Client: The target is a DM2 domain-containing protein from a candidate division WOR-3 bacterium.

Target sequence: MPRGQALMNRTVKLTEAMQPVFGPGKTIKVRDINKKLWAYIKKHKLMSGEGPLMKRTIKLTPELQALMGKKVSVKVGEMMKLLWKYINANKLF

Starting nanobody, numbered sequentially: EVQLVESGGGTVQPGGSLRLSCEVSGTNVDYVNVGWDRQAPGKQRELVATILAAGITLYADSVKGRFAISRDKDKNTVYLEMNNLKPEDTAVYYCDVEYLSSRTLEFQNSWGQGTQVTVSS

Consultant: All structures and outcomes here are model predictions, untested by experiment.

Client: The first design makes I56->S in CDR2 and E98->I in CDR3. I56 lies against target N88, and E98 grazes target N34. What happens?

Consultant: It ranks worse, with no reliable pose. Serine may offer too little surface, and isoleucine cannot hydrogen-bond through its side chain. The starting nanobody remains the template, on which new swaps are made.

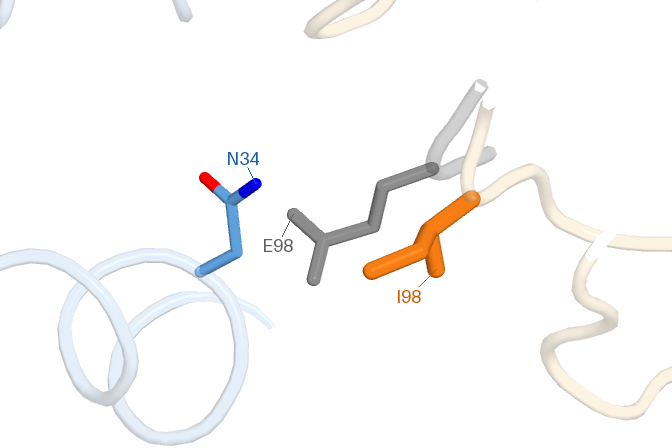
E98->I by target N34, overlaid on the earlier pose, with the old side chain gray, the new orange and the target blue. Throughout, dashed lines are the polar contacts of just the one model drawn; the discussion ignores those that don't recur across predictions.

Client: What about Y31->R, L100->G and L105->F? In CDR1, Y31 touches target M54, G77 and K81. In CDR3, L100 meets target W38 and L53, while L105 touches target M47 and makes a backbone hydrogen bond to K42.

Consultant: The predicted effect is negative, and the pose is uncertain. Glycine presumably strips away hydrophobic contact, though the swaps cannot be judged separately.

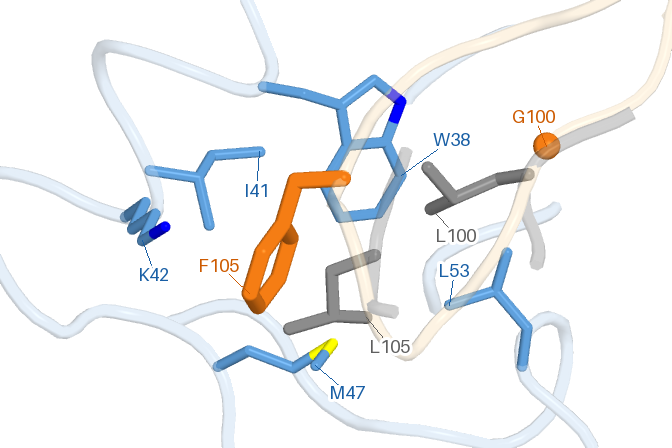
L105->F and L100->G among target W38, K42, M47 and L53.

Client: And G35->W in CDR1 with Y59->H in CDR2? Neither old residue steadily touches the target.

Consultant: The modelled interface improves greatly, making this the template. W35 rests on target V30 and R31, while H59 brushes R10. The pose shifts: binder D37 and D96 form salt bridges with target R31, and binder N33 meets W84. Binder R45 leaves R3, and L105 loses its bond to K42. Tryptophan plausibly fills empty space, but H59 may contribute.

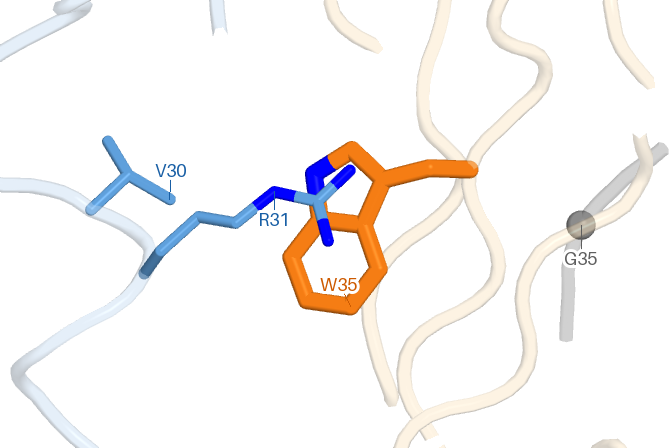
G35->W beside target V30 and R31.

Client: Next come D30->S, L52->D and L100->V. CDR1's D30 forms a salt bridge with target K81, CDR2's L52 touches target W84 and F93, and L100 meets target W38 and L53.

Consultant: It ranks far worse, without a dependable pose. Losing a charge pair, putting an acid against aromatic rings and shortening a leucine could each cost something.

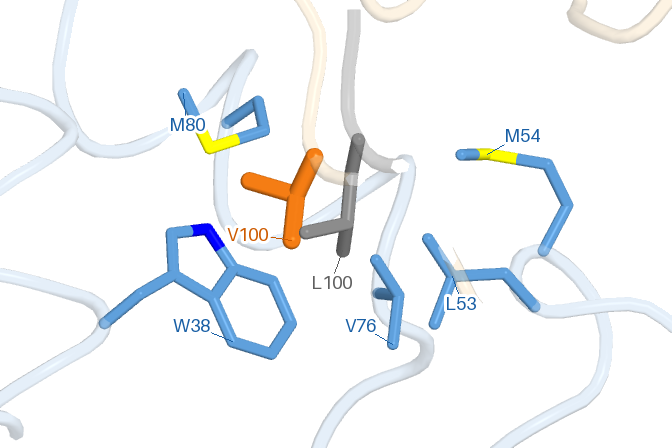
L100->V near target W38, L53 and M80.

Client: How about I56->M, S101->E and F107->Y? I56 touches target W84, N88 and F93. In CDR3, S101 skims target L53, and F107 contacts target N34, K35, W38 and M80.

Consultant: Predicted affinity falls sharply, and no pose is convincing. The added charge or hydroxyl may suit these largely hydrophobic surroundings poorly.

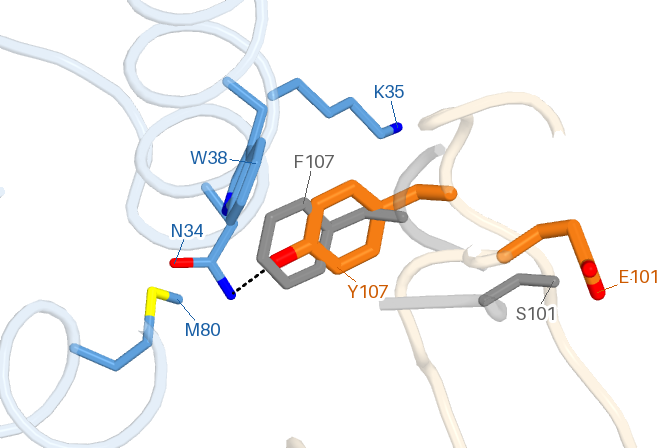
F107->Y and S101->E, with target N34, K35, W38 and M80.

Client: Take D30->F and L105->F. D30 pairs with target K81; L105 touches target M47 and L53, its backbone now bonding to W38.

Consultant: The predicted effect is strongly negative, with the placement unresolved. Phenylalanine cannot make the salt bridge, and may be too bulky at 105.

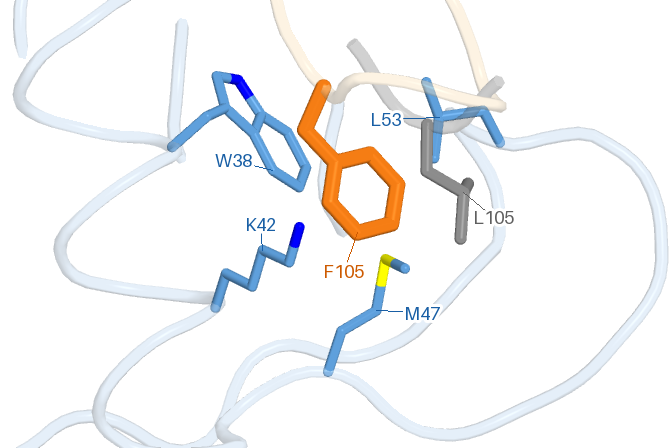
L105->F amid target W38, K42, M47 and L53.

Client: What of L58->W and S102->V? CDR2's L58 touches target F93, and CDR3's S102 touches target L53.

Consultant: The modelled interface deteriorates badly. Both contacts persist and W58 reaches target R10, but binder N33, D37 and A54 lose target W84, R31 and K85, respectively. Extra bulk may unseat the neighbors.

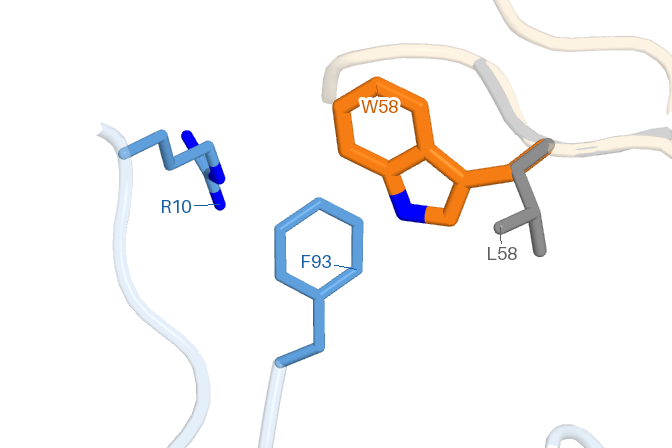
L58->W by target R10 and F93, with the old binder overlaid on the new pose.

Client: Now N33->S, L52->R and E98->T. CDR1's N33 touches target W84, L52 meets target W84 and F93, and E98 hydrogen-bonds to target N34.

Consultant: This ranks much worse and yields no trustworthy pose. The shorter side chains may miss their partners, while arginine brings charge to an aromatic patch.

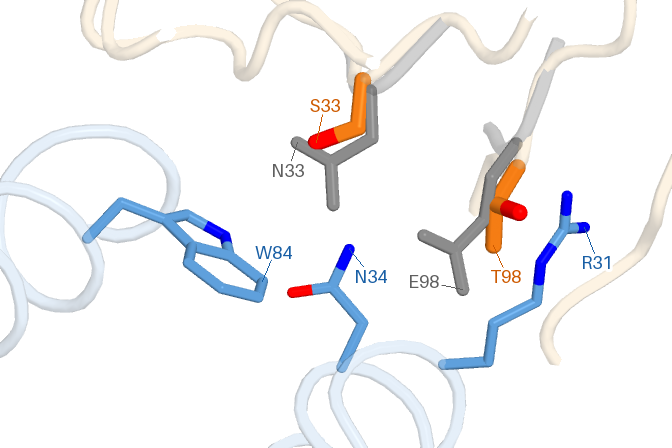
E98->T and N33->S overlaid on the earlier pose, with target R31, N34 and W84.

Client: Suppose we take L52->I, E98->M and S102->Y, where the old residues contact target W84 and F93, N34, and L53, respectively?

Consultant: Predicted affinity decreases steeply, leaving the pose in doubt. Methionine is a poor substitute for a hydrogen-bonding glutamate, and tyrosine may crowd target L53.

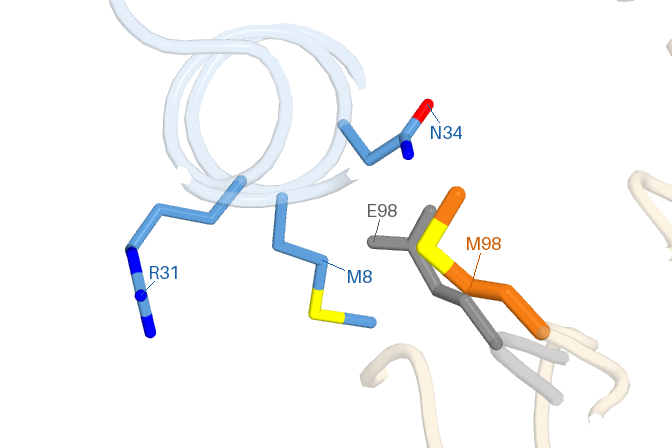
E98->M near target M8, R31 and N34.

Client: And L52->T, E106->N and F107->G? L52 touches target W84 and F93. CDR3's E106 forms a salt bridge with target K42, and F107 contacts target N34, K35, W38 and M80.

Consultant: It ranks far worse, with no credible placement. Removing a charge, a ring and some hydrophobic bulk together probably sacrifices too much.

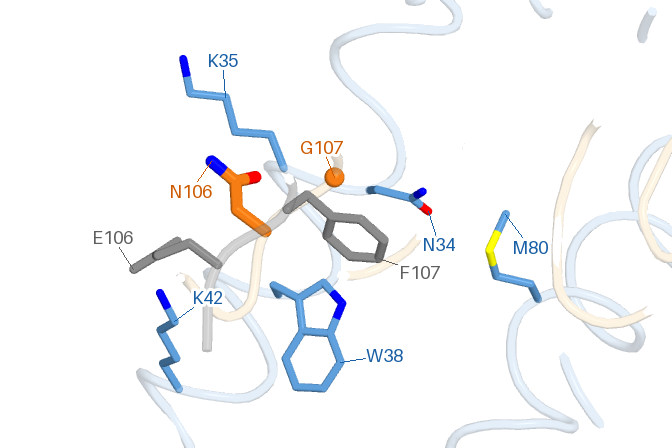
F107->G and E106->N beside target N34, W38, K42 and M80.

Client: What about A54->Y with F107->Y? CDR2's A54 touches target K81 and K85, and F107 still meets target N34, K35, W38 and M80.

Consultant: Predicted affinity falls a long way, and the pose moves. Y107 keeps only N34 and W38. Y54 takes up target M54, G77 and K81, while binder Y31 loses G77 and K81 and D30 loses its salt bridge. The new ring seems to displace CDR1, and fresh contacts with target R3 and K42 evidently don't compensate.

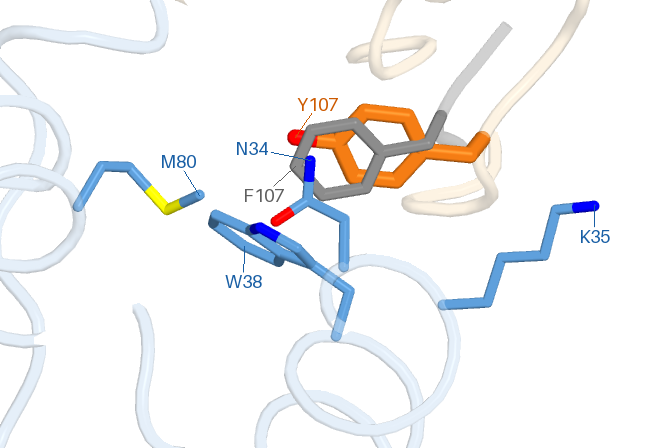
F107->Y with target N34, K35, W38 and M80.

Client: Consider D30->I and L100->D. D30 pairs with target K81, and L100 rests against target W38 and L53.

Consultant: The predicted effect is heavily negative, with no settled pose. The chemistry looks reversed: a hydrocarbon faces a lysine, and an acid faces hydrophobic residues.

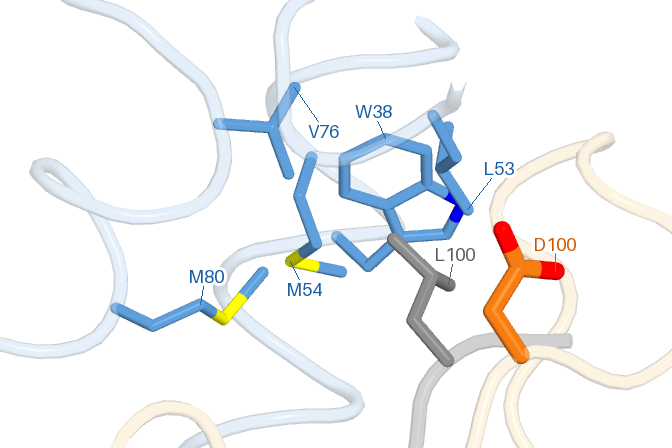
L100->D overlaid on the earlier pose, near target W38, L53 and M80.

Client: How do A54->G, S102->A and N109->H fare? A54 touches target K81 and K85, S102 meets target L53, and CDR3's N109 grazes target R31.

Consultant: Predicted affinity rises substantially, and this becomes the template. G54 only brushes K81, A102 keeps L53, and H109 has no steady partner. Binder N33 gains a hydrogen bond to target W84. Smaller side chains may let the loops settle, but the contacts don't reveal which swap matters.

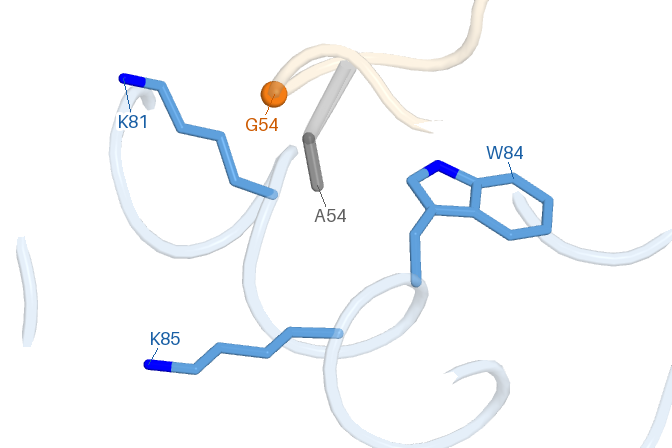
A54->G beside target K81, W84 and K85.

Client: Next, W35->G and E106->D. W35 lies against target M8, V30 and R31, and E106 pairs with target K42.

Consultant: The modelled interface deteriorates severely. D106 keeps the salt bridge, but G35 has no steady contact. As the pose shifts, binder N33 loses target W84, L52 trades target F93 for V30, and L105 bonds to target K42 again. The missing tryptophan is the likelier cause, although it is not changed alone.

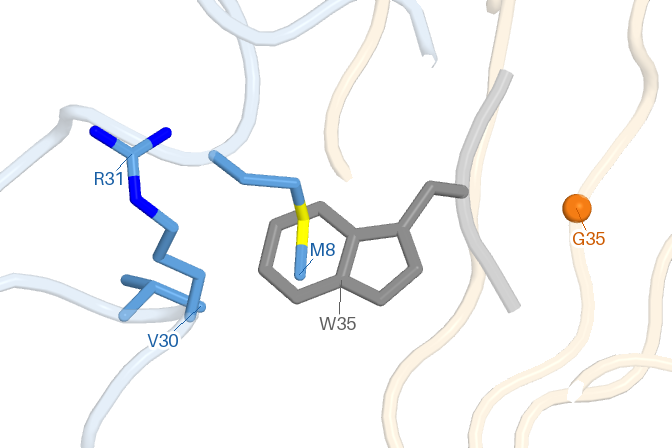
W35->G by target M8, V30 and R31.

Client: And A53->S with L58->M? CDR2's A53 touches target M80 and K81, and L58 now meets target R10, V30 and F93.

Consultant: Predicted affinity decreases greatly. S53 keeps its partners, but M58 retains only F93. Binder N33 loses its hydrogen bond to target W84, and W35 leaves target R31. Leucine's branched shape may help seat this face.

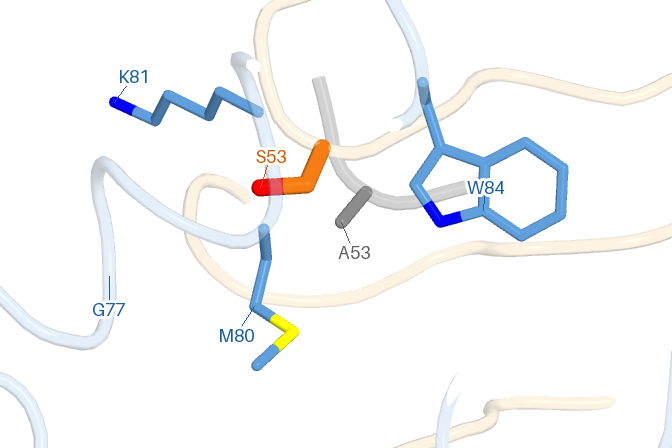
A53->S near target G77, M80, K81 and W84.

Client: What about Y31->R, L100->T and E106->I? Y31 touches target M54, G77 and K81, L100 meets target W38 and L53, and E106 pairs with target K42.

Consultant: It ranks much worse, with no pose to rely on. Arginine may repel K81, threonine offers less hydrophobic surface, and isoleucine cannot form a salt bridge.

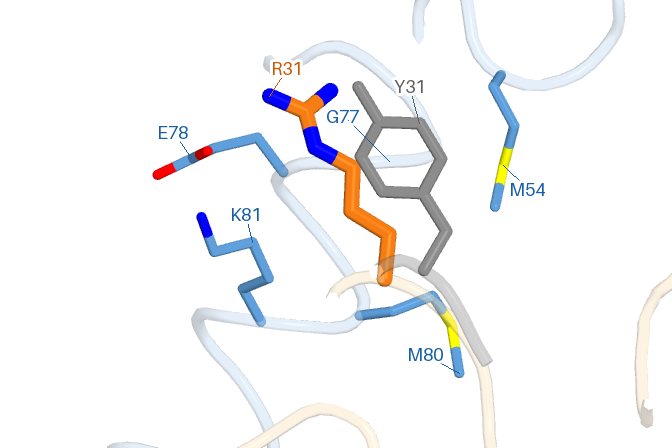
Y31->R among target M54, G77, E78 and K81.

Client: Then L58->I and H109->N? L58 contacts target R10, V30 and F93; H109 has no steady partner.

Consultant: The predicted effect is strongly negative. N109 has no steady partner either, and I58 keeps only F93. Again binder N33 loses its bond to target W84, and W35 leaves target R31. The resemblance to the M58 design points to leucine's shape, though an indirect role for H109 remains possible.

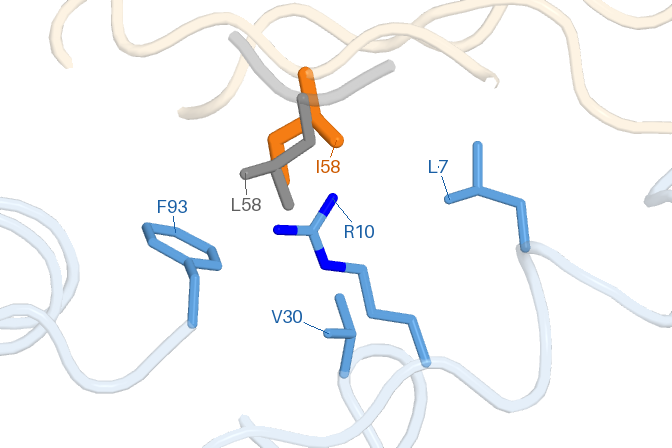
L58->I with target L7, R10, V30 and F93.

Client: Which design is best overall?

Consultant: The current template, carrying G35->W, A54->G, Y59->H, S102->A and N109->H. It ranks far better than the start, and its interface is confidently predicted.

Final sequence: EVQLVESGGGTVQPGGSLRLSCEVSGTNVDYVNVWWDRQAPGKQRELVATILAGGITLHADSVKGRFAISRDKDKNTVYLEMNNLKPEDTAVYYCDVEYLSARTLEFQHSWGQGTQVTVSS

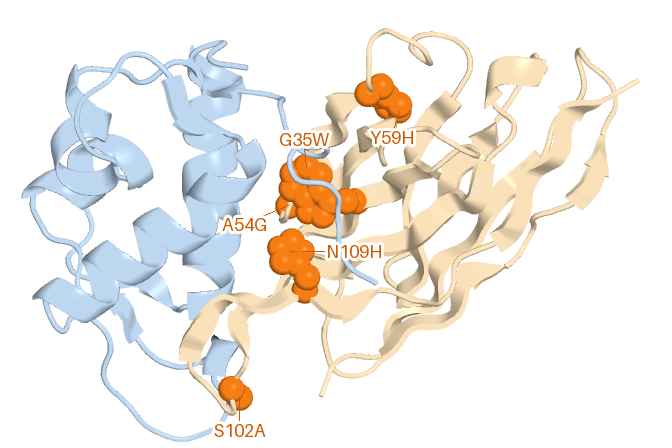
The final complex, with the target pale blue, the binder pale orange and changed side chains as orange spheres.

Client: So what does this target want?

Consultant: The predictions favor hydrophobic contact supported by well-placed polar groups. Binder W35 covers target M8, V30 and R31. Binder L52, I56 and L58 gather around target F93, with the first two also on W84. Binder Y31 meets target M54, while L100, L105 and F107 cover the patch formed by target W38, M47, L53 and M80.

They also favor acids at binder 30 and 106, facing target K81 and K42, and hydrogen bonds from binder N33 and E98 to target W84 and N34. Small residues appear to suit binder 53, 54 and 102.

Designs rank worse when they add bulk at 54 or 102, put charge at 52 or 100, remove those acids or the ring at 35, or replace L58, even with isoleucine. Every swap comes with others, so these preferences remain inferences.